Engineer: The target is a bacterial polymerase nucleotidyl transferase domain-containing protein.

Target sequence: MNQSVAAKKELSSLTSSEREAVQEFARVLRERFGRMVREIILFGSRARGQGDRESDIDILIVMTNLSWEIKRTISELAAVENMKHGVLISTVRYNSATWENPVIKASPFGTAVREQGIWL

Starting nanobody, numbered sequentially: EVQLLESGGGEVQPGGSLRLSCAASGFTVGTSMMSWYRQAPGKQREWVSVITSGGIELYAESVKGRFTISRDNAKNTLYLQMSSLRAEDTAVYYCAKIDLKRLGGLYIPIFYWGQGTLVTVKP

This is the structural model for those sequences.
Amino acid sequence: MNQSVAAKKELSSLTSSEREAVQEFARVLRERFGRMVREIILFGSRARGQGDRESDIDILIVMTNLSWEIKRTISELAAVENMKHGVLISTVRYNSATWENPVIKASPFGTAVREQGIWL
Amino acid sequence: EVQLLESGGGEVQPGGSLRLSCAASGFTVGTSMMSWYRQAPGKQREWVSVITSGGIELYAESVKGRFTISRDNAKNTLYLQMSSLRAEDTAVYYCAKIDLKRLGGLYIPIFYWGQGTLVTVKP
Repeated sequence: MNQSVAAKKELSSLTSSEREAVQEFARVLRERFGRMVREIILFGSRARGQGDRESDIDILIVMTNLSWEIKRTISELAAVENMKHGVLISTVRYNSATWENPVIKASPFGTAVREQGIWL
Repeated sequence: EVQLLESGGGEVQPGGSLRLSCAASGFTVGTSMMSWYRQAPGKQREWVSVITSGGIELYAESVKGRFTISRDNAKNTLYLQMSSLRAEDTAVYYCAKIDLKRLGGLYIPIFYWGQGTLVTVKP
């Protein structure tokens, strides 16, 4: 019961176009990069059930490998979703080793994402 | 100077096919984010397809399965192969180079447009 409600912790702060864009973005990232994608997490005001259409949709992508080419590809894919759906997906990218580093985990950002984020 | 020159437009019957070409100069197509847009009379210019700098192809839902974006790096040319054409595909088609300018976590598209080529699908 509690896990069903928490797992359904919703994308209610997103319009239907925004949900489509975010879900398509996550799907395309996993199709392109496979197991290199460790986590895709909605964070920020939209994850807290706040924000409006003028607020960015903040997405954290955690990757096992994060070369310049991979960063560029992620940025281009997010830009395509933004152009296609008229939305404002903003990305933050971390290497998985960095994301799991105890100092980063304990940081305000690391704790906020883990406490408030919505896994995609 | 970035220059884009579209060609291959024309009149076609419903169900027909056309291949649009976009000859580029002043930059390398094969390492750039390239796109096709179209504009029907009285409507806003709309996205049709993109090929990312790394070669990932994405399509508007209305053209999936009928249109194919591609490039020929030796000719520095972008293509749009259109098949199963419908009346609603009638539009001026524009080639675009897209540069992304970083603004925080957002990447803002900067477009360099071609002149366009007219595709008319007869009723």

Analyst: All structures and binding outcomes here are computed, not measured.

Engineer: The first round is Ser53Asn/Phe111Ile. The binder's Ser53, in CDR2, hydrogen-bonds to target Arg72 and Glu76, and its Phe111, in CDR3, rests against target Met83. True or false: these mutations weaken binding.

Analyst: True, predicted binding is far weaker. No reliable pose emerges to explain why, and neither mutation can be singled out. The starting design stays as the parent.

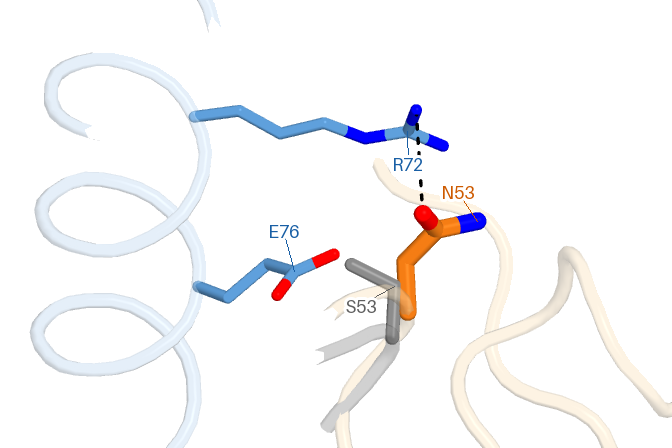
Ser53Asn beside target Arg72 and Glu76, with the old side chain gray, the new one orange and target residues blue. These views use one predicted model apiece and draw its polar contacts as dashes; the description keeps to bonds found in a majority of the models.

Engineer: Tyr107Ala removes a CDR3 ring lying against target Ser75. True or false: this variant binds less tightly than the parent.

Analyst: False; it is predicted to bind far more tightly and becomes the parent. Alanine only grazes target Ser75 and Ala79, suggesting that tyrosine crowds this helix.

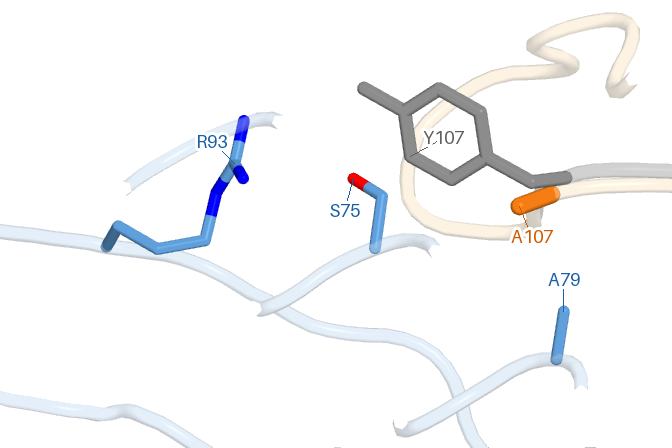
Tyr107Ala with target Ser75, Ala79 and Arg93.

Engineer: Ser53Thr/Gly54Phe changes the hydrogen-bonding serine and its CDR2 neighbour, which just reaches target Glu76. Is this a worse binder than the parent?

Analyst: No, predicted binding is about the same, so the parent stays. Phe54 meets target Trp68, Glu69 and Arg72. Thr53 still bonds to Glu76, but neither it nor binder Thr31 bonds to Arg72, so gains and losses may cancel.

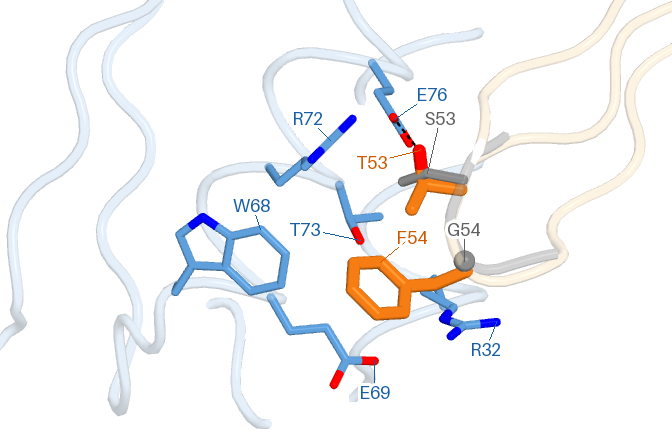
Ser53Thr/Gly54Phe with target Trp68, Glu69, Arg72 and Glu76.

Engineer: Now Gly54Phe alone, replacing that glancing contact with target Glu76. True or false: it weakens binding.

Analyst: False, modelled binding strengthens, and the mutation is kept. The ring lies against target Trp68, Glu69 and Arg72, while its backbone bonds to target Arg32. Covering more surface probably helps, and Ser53Thr apparently offsets that benefit in the previous round.

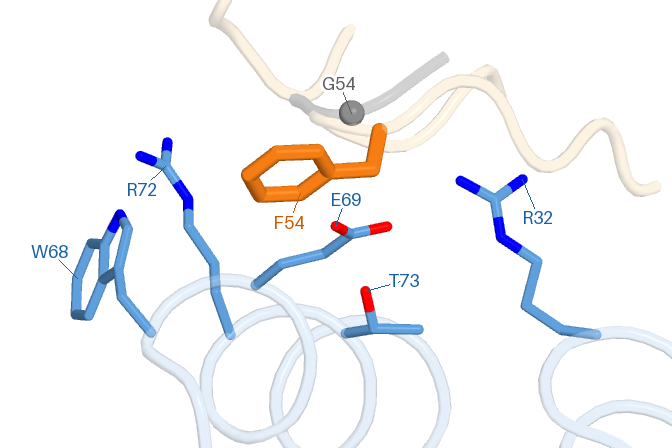
Gly54Phe with target Arg32, Trp68, Glu69 and Arg72.

Engineer: Arg102Trp/Gly105Arg alters CDR3. Arg102 hydrogen-bonds to target Ser75 and Thr91, near the like-charged Arg93. Gly105's backbone bonds to target Ser90 and Thr91. True or false: this variant binds less tightly.

Analyst: True, far less tightly in the prediction. Trp102 touches Ser75, and Arg105 forms a salt bridge with target Asp58 and contacts Val92. Both positions lose their hydrogen bonds, which plausibly outweighs the new charge pair.

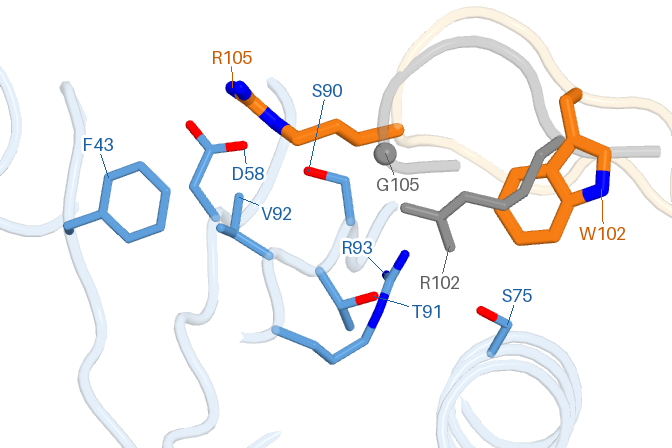
Arg102Trp/Gly105Arg with target Asp58, Ser75, Thr91 and Val92.

Engineer: Ala107Leu enlarges the CDR3 residue now nestled against target Ser75. Is this a worse binder than the parent?

Analyst: Yes, it is predicted to bind far worse. Leucine still contacts Ser75, but backbone bonds to target Arg32 and Lys84 disappear elsewhere. With tyrosine also trailing alanine, bulk here probably disturbs how the binder sits.

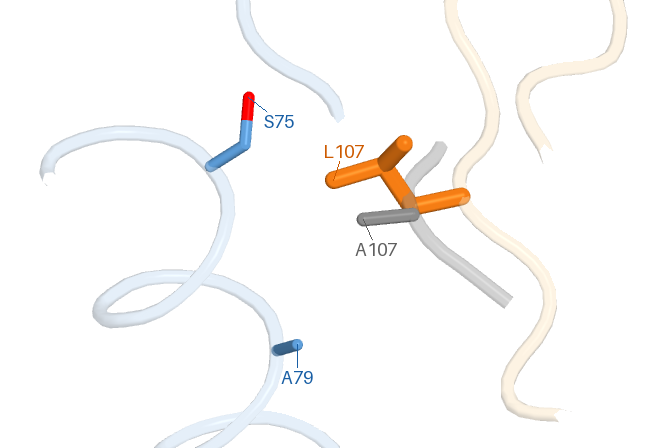
Ala107Leu with target Ser75 and Ala79.

Engineer: Ile98Val/Gly105Asn changes a CDR3 contact with target Met83 and the glycine bonded to target Ser90 and Thr91. True or false: the pair weakens binding.

Analyst: False, computed binding is stronger, and this becomes the parent. Val98 still touches Met83, now joined by binder Met33 and Trp47. Asn105 lies against Ser90 and Thr91, keeping the backbone bond to Thr91. A closer fit at either site could explain the gain.

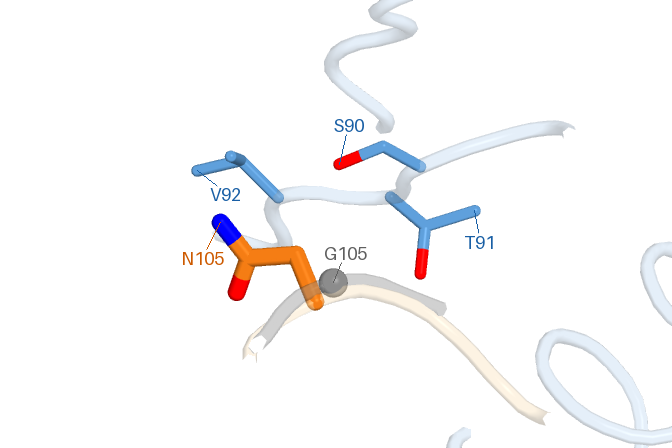
Gly105Asn with target Ser90, Thr91 and Val92.

Engineer: Val50Met lengthens a CDR2 side chain resting on target Val80. True or false: this variant binds less tightly.

Analyst: True, predicted affinity falls sharply. Met50 reaches target Val80 and Met83, but binder Met33 and Trp47 lose Met83. The longer chain seems to displace its neighbours.

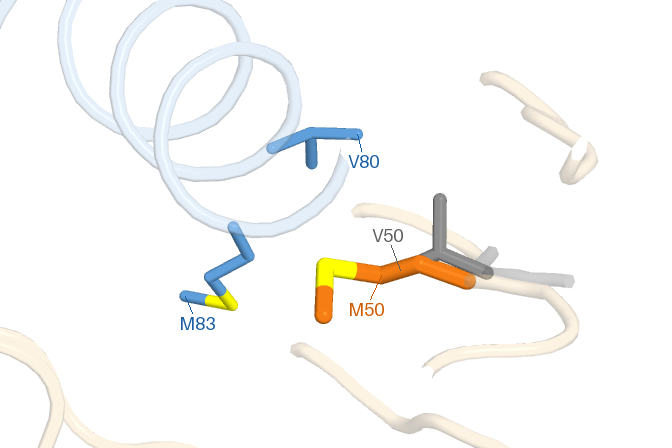
Val50Met with target Val80 and Met83.

Engineer: Met33Arg replaces a CDR1 residue touching target Glu76 and Met83. Is the binder worse for it?

Analyst: Yes, it is predicted to bind far worse, with no dependable pose to interpret. Although arginine could pair with Glu76, its charge may be poorly tolerated beside the hydrophobic Met83.

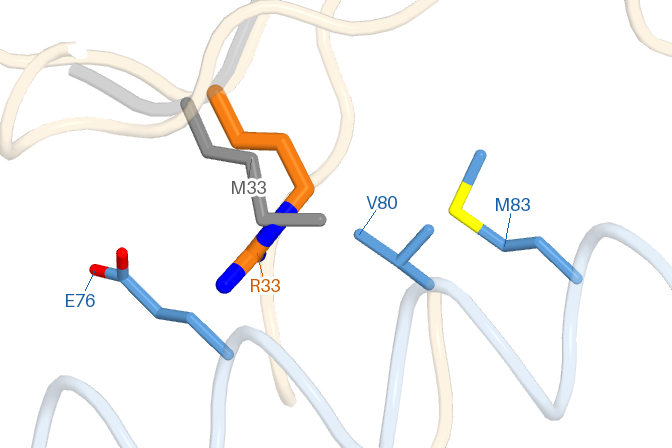
Met33Arg with target Glu76, Val80 and Met83.

Engineer: Ser53Met/Leu100Gly replaces the serine bonded to target Arg72 and Glu76, and a CDR3 leucine against target Ser75 and Glu76. True or false: binding weakens.

Analyst: True, modelled binding is much weaker. The pose shifts, Met53 only brushes Glu76, and Gly100 makes no lasting contact. Lost hydrogen bonds and lost packing could both contribute.

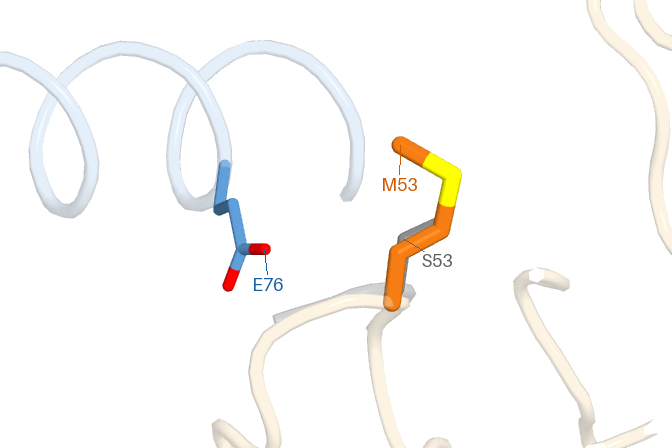
Ser53Met near target Glu76, with the old binder laid onto the new pose.

Engineer: Ser35Phe puts a ring in CDR1, where serine scarcely reaches target Met83. True or false: this variant binds less tightly.

Analyst: True, it is expected to bind less tightly. Phe35 contacts target Val80 and Met83, while binder Met33, Trp47 and Val98 all lose Met83. The ring probably intrudes on an already filled space.

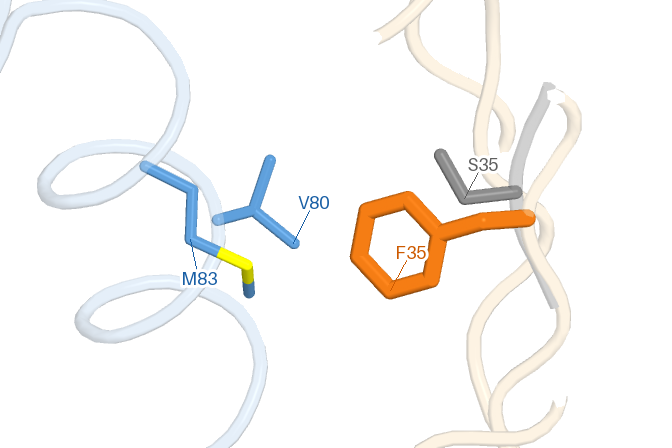
Ser35Phe with target Val80 and Met83.

Engineer: Ser53Asp/Leu106Met changes the serine bridging target Arg72 and Glu76, and a CDR3 leucine against target Asp56, Leu88 and Ser90. Is this a worse binder than the parent?

Analyst: Yes, predicted binding is worse. Met106 keeps the same partners. Asp53 forms a salt bridge with Arg72 but sits near the negative Glu76. Repulsion is a plausible cause, though the mutations are not separated.

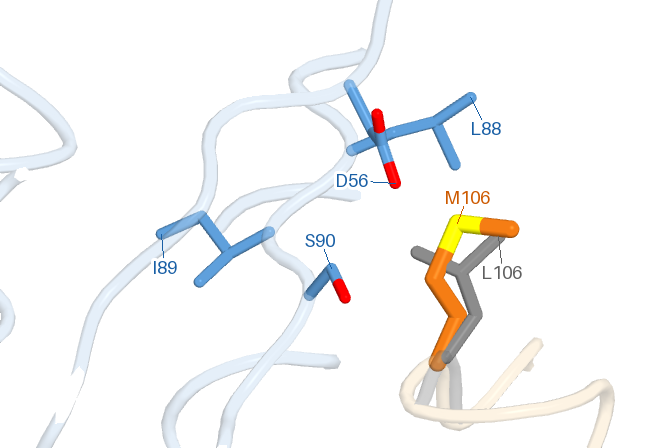
Leu106Met with target Asp56, Leu88 and Ser90.

Engineer: Leu58Val/Val98Leu shortens a CDR2 contact with target Val80 and lengthens a CDR3 contact with target Met83. True or false: the pair weakens binding.

Analyst: True, computed binding weakens. Both positions keep their partners, but binder Met33 loses Met83 and Ser53 loses its bond to target Arg72. The altered shapes may unsettle the wider interface.

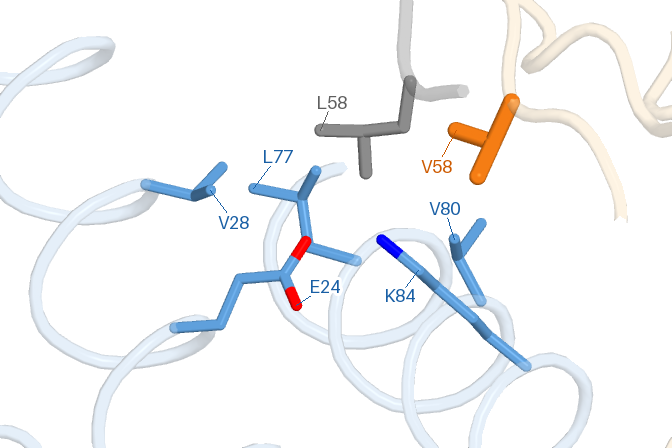
Leu58Val with target Leu77, Val80 and Lys84.

Engineer: Ser35Ala removes the hydroxyl from the CDR1 serine skimming target Met83. True or false: this variant binds less tightly.

Analyst: False; predicted binding is roughly equal, and the parent stays. Alanine makes the same faint contact, so small size seems to matter more than the hydroxyl.

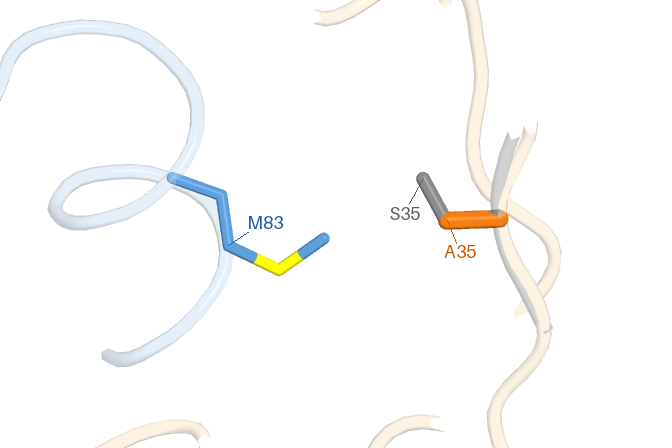
Ser35Ala with target Met83.

Engineer: Val50Trp replaces the CDR2 valine against target Val80. Is this a worse binder than the parent?

Analyst: Yes, far worse in the prediction. Like methionine, tryptophan reaches target Val80 and Met83 while binder Met33 and Trp47 lose Met83, again suggesting crowding.

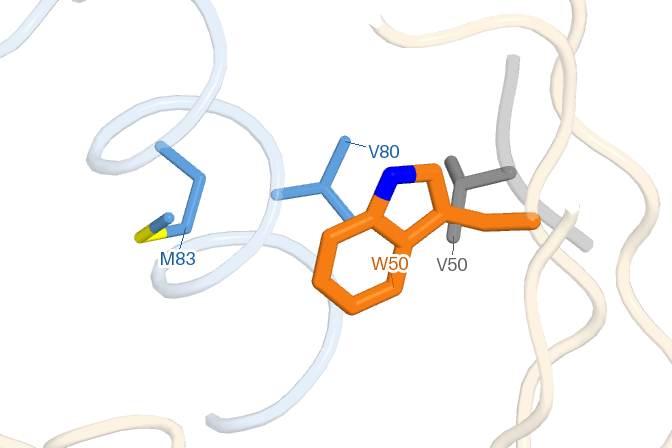
Val50Trp with target Val80 and Met83.

Engineer: Ile56Arg/Leu58Phe alters CDR2, where Ile56 touches target Val28, Arg32 and Leu77, and Leu58 touches target Val80. True or false: the pair weakens binding.

Analyst: False; modelled binding barely shifts, and the parent stays. Arg56 forms a salt bridge with target Glu31, and Phe58 spreads across target Glu24, Val28, Leu77 and Val80. Repulsion from target Arg27 and the loss of binder Ser53's bond to Arg72 may offset those gains.

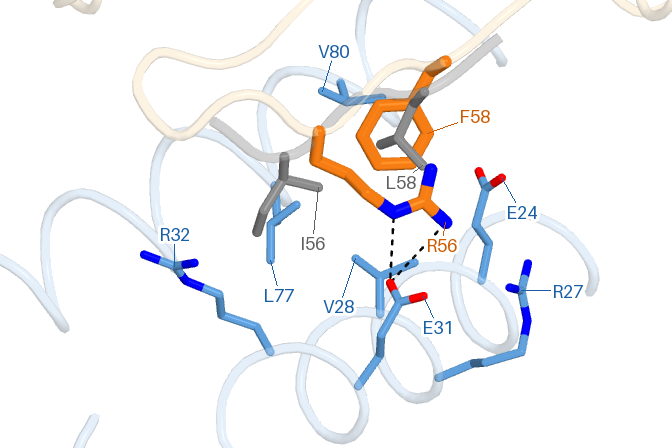
Ile56Arg/Leu58Phe with target Arg27, Val28, Glu31 and Val80.

Engineer: Thr52Asn/Ser53Trp changes a CDR2 threonine against target Glu76 and the serine bonded to target Arg72 and Glu76. True or false: this variant binds less tightly.

Analyst: True, predicted binding is far weaker. The binder has no trustworthy placement, so contacts cannot explain it. Tryptophan may be too large for this polar site, but Thr52Asn could also contribute.

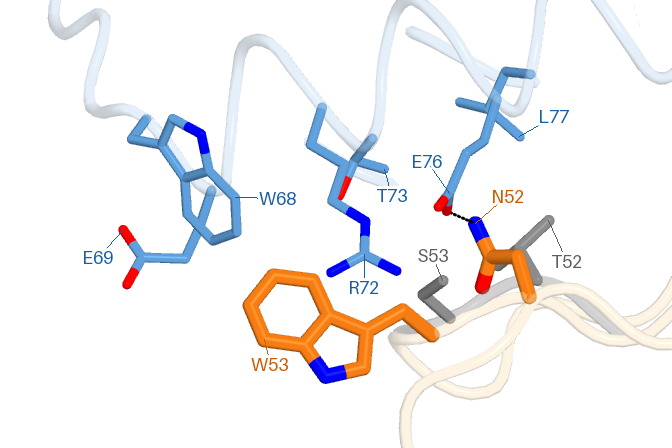
Thr52Asn/Ser53Trp with target Arg72, Thr73 and Glu76.

Engineer: Which design comes out best overall?

Analyst: The one carrying Gly54Phe/Ile98Val/Gly105Asn/Tyr107Ala. It is predicted to bind far better than the start, with a confidently modelled interface.

Its sequence: EVQLLESGGGEVQPGGSLRLSCAASGFTVGTSMMSWYRQAPGKQREWVSVITSFGIELYAESVKGRFTISRDNAKNTLYLQMSSLRAEDTAVYYCAKVDLKRLGNLAIPIFYWGQGTLVTVKP

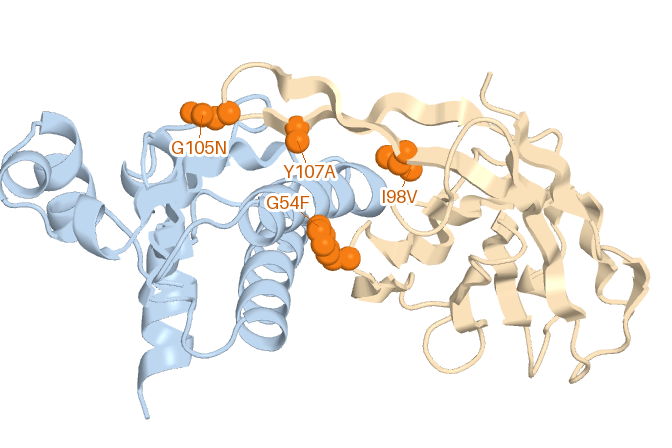
The whole final complex, with the target pale blue, the binder pale orange and side chains that differ from the start as orange spheres.

Engineer: What does this target want from a binder?

Analyst: The predictions favor a close fit along the target helix from Glu69 to Lys84. At its charged end, they favor a small, neutral serine at binder position 53, bonding to target Arg72 and Glu76, with phenylalanine beside it at 54. No variant replacing Ser53 improves on its parent, though each carries a second mutation.

Around target Val80 and Met83, they favor hydrophobic side chains that fit together: binder Met33, Trp47, Val50, Leu58, Val98 and Phe111, with a small residue at 35. In CDR3, they favor alanine at 107 against target Ser75, and a backbone bond from position 105 to the target strand at Thr91. Asn105 preserves that bond, although its benefit appears only together with Val98.

They disfavor extra bulk at binder positions 35, 50 and 107, and arginine at 33. A new salt bridge or a larger side chain is no assurance of better predicted binding when existing contacts are lost along the way.